# Side-chain edits in a minibinder against a Corynebacterium Asp23/Gls24 protein

The binder covered an exposed strand edge, the helix beside it and several arginine-bearing patches on its target, an Asp23/Gls24 family envelope stress response protein from Corynebacterium. All structures and binding effects described here were computed and would need experiments to confirm them.

Target sequence: MAYTPVSREVAEGVRDAAINVDGVAALHGGRVGEIATYLPGTRIEGVKAISREGRNGFEVHFTFDVASGRRVQDVAQDVRSAVLDASEAEFVDVVAGDAQ

Starting binder, 81 residues: SEKEVVINVDKDLDDIIKEITDAVEKYGAKIVILKGKGFKIYKLTGEKDKKPEWVEEPFYIPSWKGVVKLAKKKGLKVIKQ

The two are predicted to dock like this:
Amino acid sequence: MAYTPVSREVAEGVRDAAINVDGVAALHGGRVGEIATYLPGTRIEGVKAISREGRNGFEVHFTFDVASGRRVQDVAQDVRSAVLDASEAEFVDVVAGDAQ
Amino acid sequence: SEKEVVINVDKDLDDIIKEITDAVEKYGAKIVILKGKGFKIYKLTGEKDKKPEWVEEPFYIPSWKGVVKLAKKKGLKVIKQ
């Protein structure tokens, strides 16, 4: 396939794992909304399935919660770990694309 | 008088947040001057069984709202340059 299809259940599980990390205020759709999973009748912002070198994974973007008092770098590590634990991804890339 | 602190924003977000906090808490600043294009975006990337690494994204200017909001909540007047 030219794209990486993802079931609704998998995409929602990744979203939920990421958004429940302490220090995540919201998922973030990227610069122009390009980081999303598109499903029939809905759109999951901040989660994008990607493939590289025959391996499947996710790119996850989030808005950092400044009030958490955490470091962005530590929150990003926890997001990566949470998504790896909640999925069968072979890699997870994480970006903090904004703060609030 | 109104003490100013100049912060270069062409760096990662953790550094910018710390500098804004220090401007108020350590230096008693009332004005922050933000210089630059916007904070650097980094991607944490790597295979699940390897230590991940930070790589800089292509140049990317996100919304400044959170950083400006933080500064204003701490009582700073924000000037963008």

Binder strand 3 paired with the target backbone at Val94, while binder helix 1 lay against target Phe64 and Val72. Each step edited the best design so far, called the parent.

## Helix 2 and the interface loops

In step 1, isoleucine 61 to lysine and glycine 66 to alanine were introduced, and the predicted verdict was improvement. Binder Ala66 rested against target Ala99, where glycine had made a backbone hydrogen bond, and Lys61 grazed target Arg31. Binder Tyr60 also gained contacts with target Gly30 and His61. Alanine may have steadied helix 2, although neither edit was tested alone. Both were carried forward.

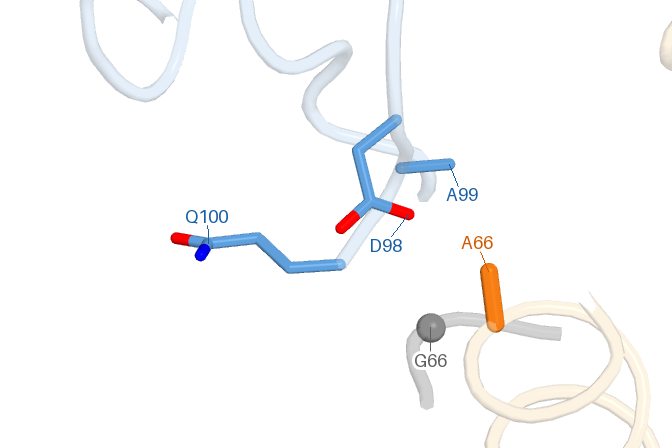
Glycine 66 to alanine, with the old residue in gray, the new in orange, and target Asp98, Ala99 and Gln100 in blue. Only one of the repeated predictions is pictured each time, with dashes for its possible hydrogen bonds; the discussion ignores those that don't recur across predictions.

Step 2, glutamate 47 to leucine with serine 63 to methionine, gave a weaker predicted hit than the parent. Binder position 47 exchanged salt bridges to target Arg52 and Arg55 for packing on Arg55 and Phe91. Met63 pressed on target Asp98, which serine had only brushed. Either edit could have been responsible, and neither was kept.

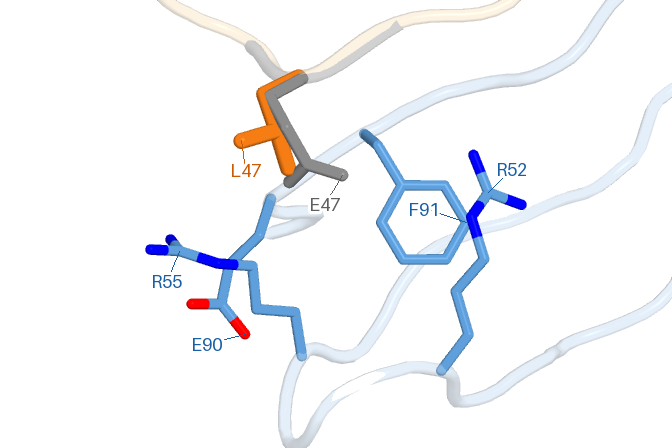
Glutamate 47 to leucine, with target Arg52, Arg55, Glu90 and Phe91.

After phenylalanine 59 to tyrosine and serine 63 to methionine in step 3, the binder showed a loss in computed affinity. Its backbone at position 59 no longer hydrogen-bonded to target Arg31. Met63 lay against target Gly97 and Asp98, and, as in step 2, binder Ile41 lost contact with Gly97. The parent was retained.

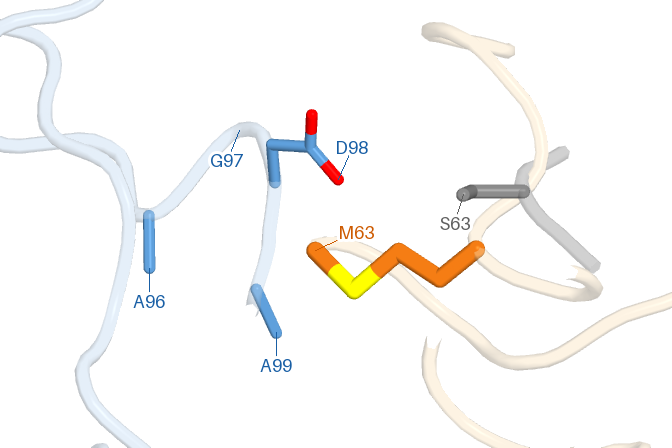
Serine 63 to methionine, beside target Ala96 through Ala99.

The bottom line on step 4, glutamate 47 to leucine with phenylalanine 59 to tyrosine, was essentially unaffected predicted binding. Leu47 again traded salt bridges for packing, and Tyr59 kept the backbone bond to target Arg31. Because these edits were tolerated together, Met63 was the likely liability in steps 2 and 3, perhaps as a bulky nonpolar group beside the target's charged Asp98. The parent stayed.

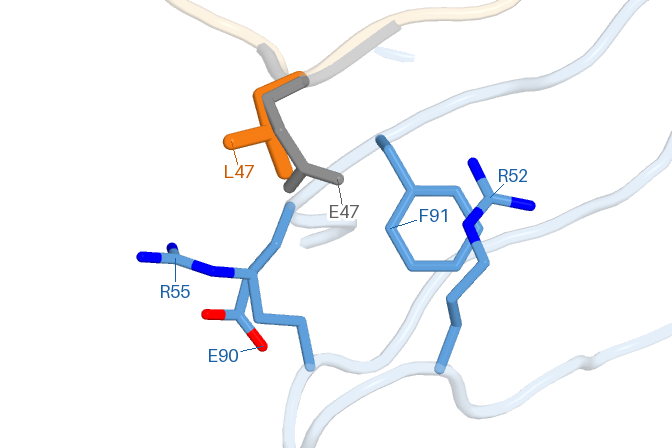
Glutamate 47 to leucine, near target Arg52, Arg55 and Phe91.

The step 5 variant, phenylalanine 39 to histidine with glycine 46 to leucine, was predicted to bind far less strongly and was discarded. In the parent, Phe39 had skimmed target Asp98 and Ala99, and Gly46 had sat near target Arg52, Arg80 and Phe91 through Asp93. Leucine may not have fitted there, but the variant could not be placed reliably on the target, so no contacts explained the loss.

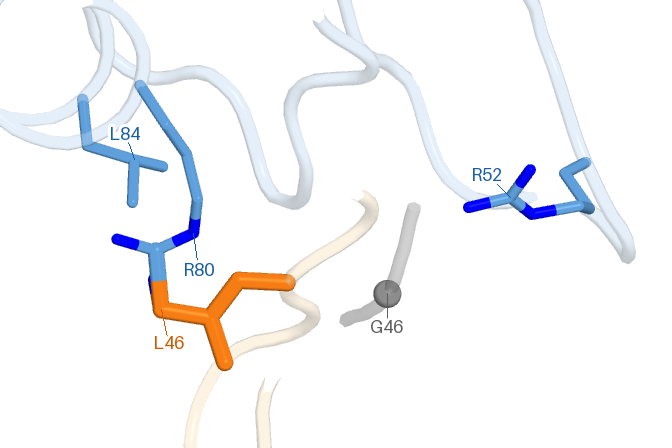
Glycine 46 to leucine, with target Arg52, Arg80 and Leu84.

## Strands 3 and 4 and their flanking loops

With lysine 43 to arginine and leucine 44 to tyrosine in step 6, the design ranked alongside the parent in predicted binding and did not replace it. Arg43 kept the salt bridge to target Glu59 and added another to Asp93. Tyr44 preserved the backbone pairing and the packing on target Gln77 and Arg80, but left Ala76. Conserving the charge and strand pairing may have been sufficient.

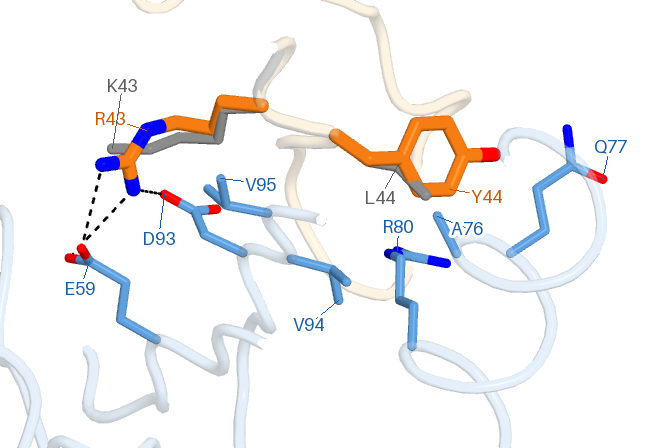
Leucine 44 to tyrosine and lysine 43 to arginine, with target Glu59, Ala76, Gln77, Arg80 and Asp93 through Val95.

When step 7 introduced proline 52 to lysine and phenylalanine 59 to lysine, the computed verdict was no real change. Lys52 still lay against target Arg80, despite their like charges. Lys59 retained the hydrogen bond to target Arg31, which used the binder's backbone and apparently needed no aromatic ring. Neither edit was adopted.

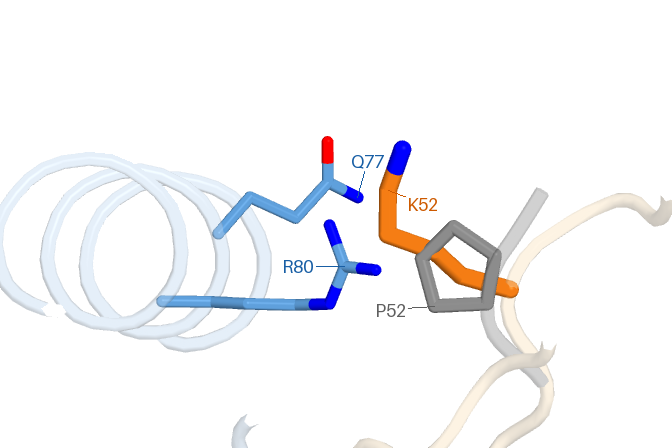
Proline 52 to lysine, beside target Gln77 and Arg80.

The step 8 binder, with glutamate 47 to aspartate and tryptophan 54 to phenylalanine, was modelled as a weaker hit and set aside. The shorter Asp47 reached target Arg55 but not Arg52, while Phe54 still met target Gln73 and Ala76. Since leucine had been tolerated at binder position 47 without salt bridges, the smaller ring was a plausible, though unisolated, cause.

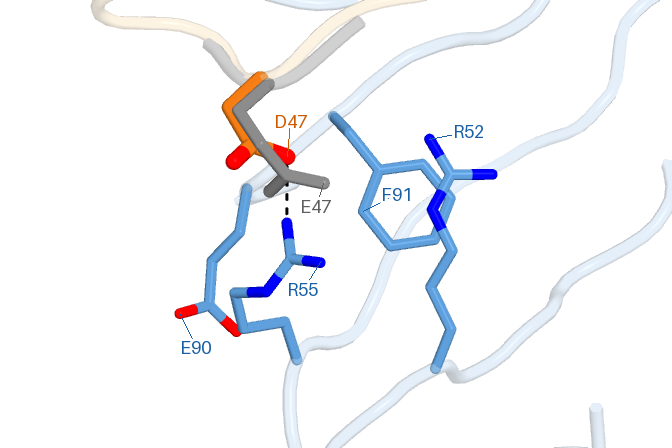
Glutamate 47 to aspartate, with target Arg52, Arg55, Glu90 and Phe91.

After aspartate 12 to serine and tyrosine 42 to alanine in step 9, predicted affinity fell, and the parent stood. Ser12 lost a slight contact with target Gln73, whereas Ala42, like tyrosine, only grazed target Val94 through Ala96. Farther away, binder Phe59 lost its bond to target Arg31. The small local changes did not clearly explain the result.

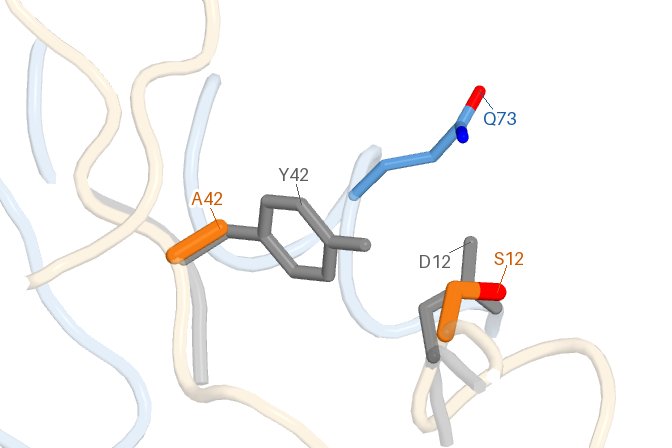
Tyrosine 42 to alanine and aspartate 12 to serine, with target Gln73.

For step 10, glycine 38 to asparagine with isoleucine 41 to valine, the net result was improved predicted binding. Asn38, like glycine, made no lasting target contact, and Val41 only brushed target Val95 through Gly97, where isoleucine had packed against Gly97. However, binder Pro62 and Ala66 gained contacts with target Asp98 and Gln100, respectively, suggesting an indirect improvement in fit. This variant became the parent.

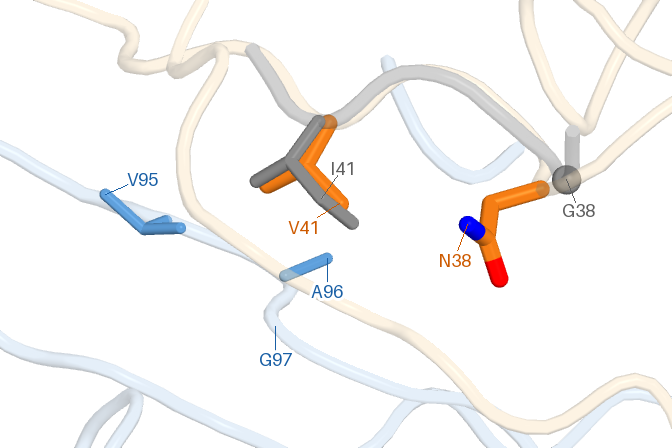
Isoleucine 41 to valine and glycine 38 to asparagine, with target Val95, Ala96 and Gly97.

The step 11 variant, serine 63 to methionine with tryptophan 64 to glutamate, was expected to bind less strongly than the new parent. Met63 replaced a backbone hydrogen bond to target Asp98 with packing, and the contacts gained in step 10 disappeared. Binder position 64 had no steady target contact either way. This again implicated methionine, although Glu64 might have disturbed helix 2. Both edits were dropped.

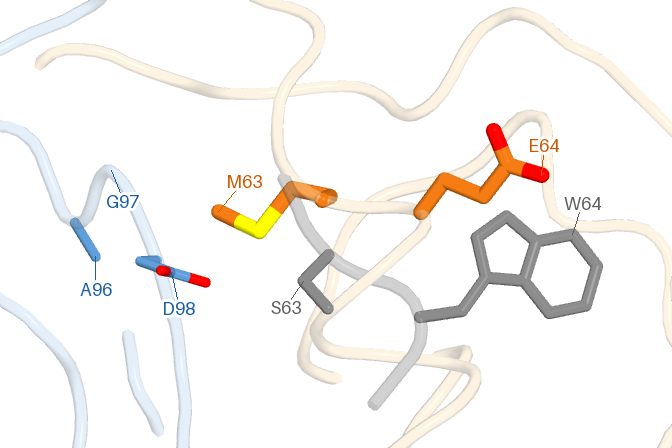
Serine 63 to methionine and tryptophan 64 to glutamate, with target Ala96, Gly97 and Asp98.

## Helix 1 and the paired strand

With threonine 21 to valine and phenylalanine 59 to tyrosine in step 12, the binder's predicted rank was level with the parent, which was kept. Neither residue at binder position 21 engaged the target. Tyr59 stayed against target Arg31 without the backbone hydrogen bond, suggesting that this bond was dispensable.

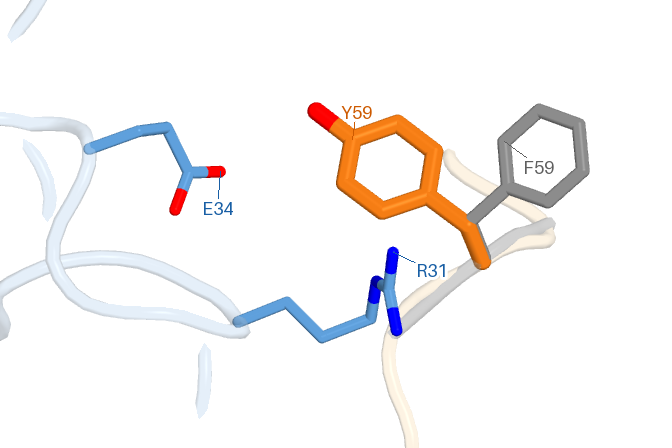
Phenylalanine 59 to tyrosine, near target Arg31 and Glu34.

Step 13 introduced valine 41 to isoleucine and lysine 43 to histidine, and the predicted verdict was severe impairment. His43 still touched target Val95 but lost the Glu59 salt bridge and the packing on Asp93. Isoleucine merely restored an earlier binder residue, so much of the loss probably came from histidine, which is shorter than lysine and mostly uncharged. The variant was rejected.

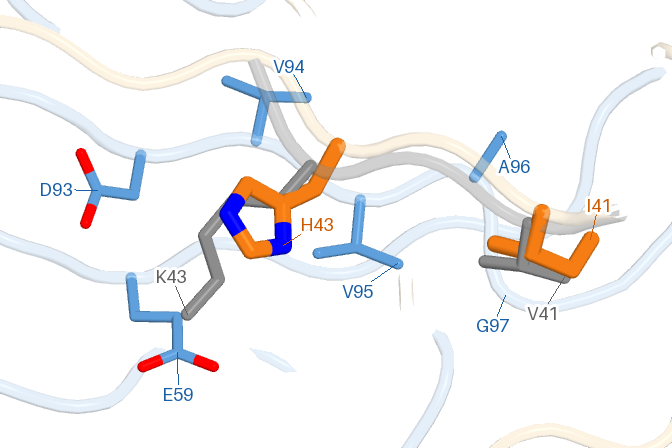
Lysine 43 to histidine and valine 41 to isoleucine, with target Glu59 and Asp93 through Gly97.

Aspartate 14 to serine with proline 52 to lysine, in step 14, produced a far weaker predicted hit that was not kept. Binder Asp14 had hydrogen-bonded to the backbone of target Val72 and Gln73, at the start of a helix, where negative charge is generally favorable. Ser14 still bonded to these residues but lacked the charge, the Gln73 backbone bond and the contact with target Arg71. Lys52 again approached target Arg80, as tolerated in step 7, making serine the likelier cause.

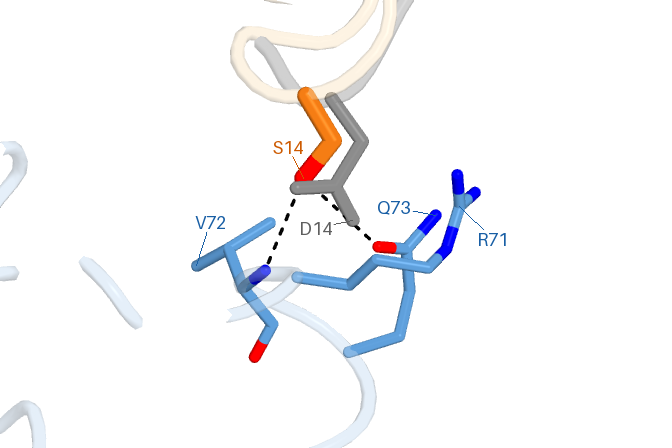
Aspartate 14 to serine, with target Arg71, Val72 and Gln73.

After aspartate 14 to phenylalanine and tryptophan 54 to leucine in step 15, the binder showed a large loss in modelled affinity. Phe14 lay on target Val72, Gln73 and Ala96 but could not cap the helix with hydrogen bonds. Leu54 scarcely reached target Gln73 and lost Ala76. Both edits plausibly contributed, and the parent remained.

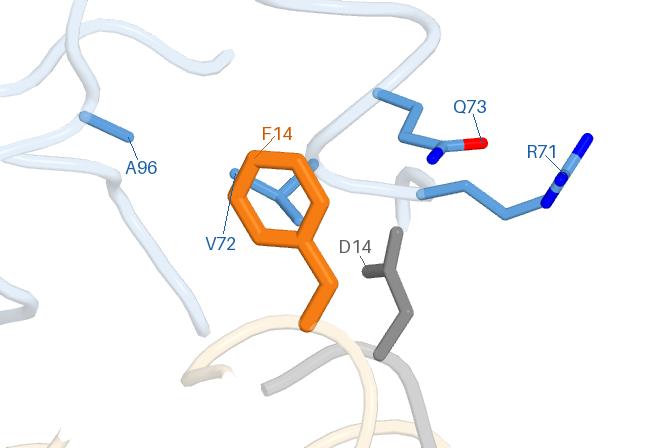
Aspartate 14 to phenylalanine, with target Arg71, Val72, Gln73 and Ala96.

The bottom line on step 16, aspartate 14 to leucine with lysine 61 to aspartate, was much poorer predicted binding. Leu14 touched target Val72 and Gln73 without hydrogen bonds, while Asp61, like lysine, only skimmed target Arg31. As with the other replacements of Asp14, binder Leu13 came away from target Val72. The shared pattern pointed to the helix cap, and these edits were also discarded.

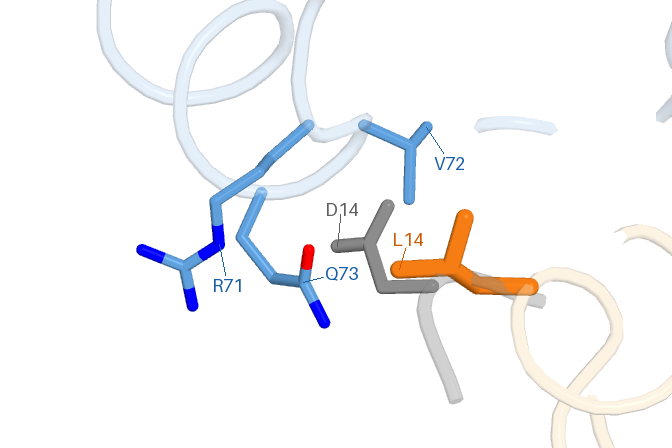
Aspartate 14 to leucine, beside target Arg71, Val72 and Gln73.

## Strand 3, the adjoining loop and helix 2

The step 17 variant, glutamate 47 to arginine with alanine 66 to glutamine, was computed to bind far less strongly. Arg47 gave up the salt bridges and put positive charge beside target Arg55. Gln66 hydrogen-bonded to target Asp98 instead of resting on Ala99 and Gln100. Repulsion, the loss of alanine's close fit, or both could have been responsible. The parent was unchanged.

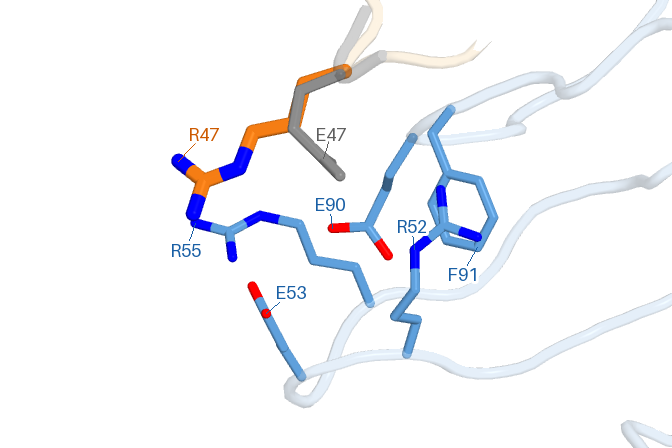
Glutamate 47 to arginine, with target Arg52, Glu53, Arg55, Glu90 and Phe91.

With leucine 44 to histidine and lysine 48 to isoleucine in step 18, the design ranked far below the parent in predicted binding and was dropped. His44 kept the strand pairing and touched target Arg80, but lost Ala76 and Gln77. Ile48 lost contact with target Leu84 and the backbone bond to Glu90. The grip on the target helix appeared to loosen at both positions, so the effects could not be separated.

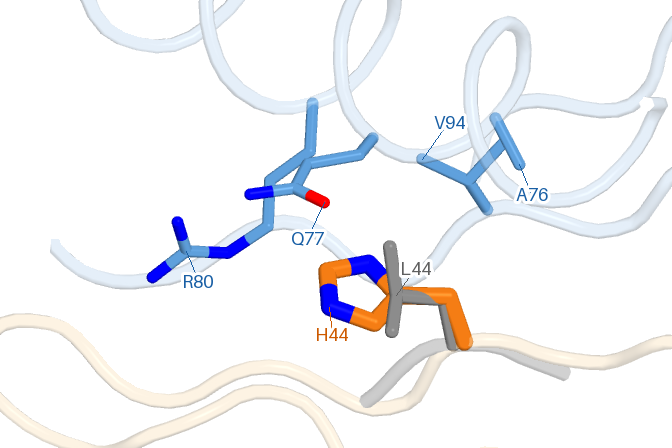
Leucine 44 to histidine, with target Ala76, Gln77, Arg80 and Val94.

## The whole interface

The best design came from step 10 and carried glycine 38 to asparagine, isoleucine 41 to valine, isoleucine 61 to lysine and glycine 66 to alanine. It was predicted to bind better than the starting design, with a confidently modelled interface.

Final binder: SEKEVVINVDKDLDDIIKEITDAVEKYGAKIVILKGKNFKVYKLTGEKDKKPEWVEEPFYKPSWKAVVKLAKKKGLKVIKQ

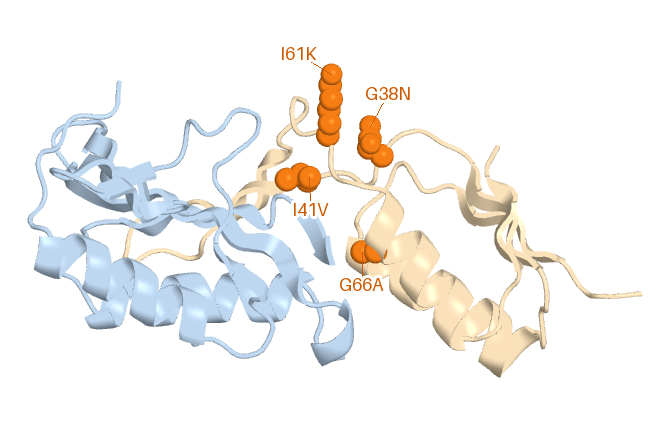
The final complex, with the target in pale blue, the binder in pale orange and side chains that differ from the start as orange spheres.

The predictions favored a binder with aspartate at position 14 to cap the target helix at Val72, and lysine or arginine at 43 to reach target Glu59. Along that helix, they favored binder Leu44 or Tyr44 on the paired strand, the broad ring of Trp54, and Lys48 against target Leu84. Near the target's C-terminal residues, the best binder used compact side chains, Val41, Ser63 and Ala66, while its Tyr60 spread across target His28, Arg31 and His61.

Binder position 59 accepted tyrosine or lysine, and position 47 accepted leucine in place of glutamate. The predictions argued most consistently against replacing binder Asp14 or introducing Met63. Because edits always came in pairs, they argued more tentatively against histidine at binder position 43 or 44, bulk at 46, positive charge at 47 and a smaller side chain at 54.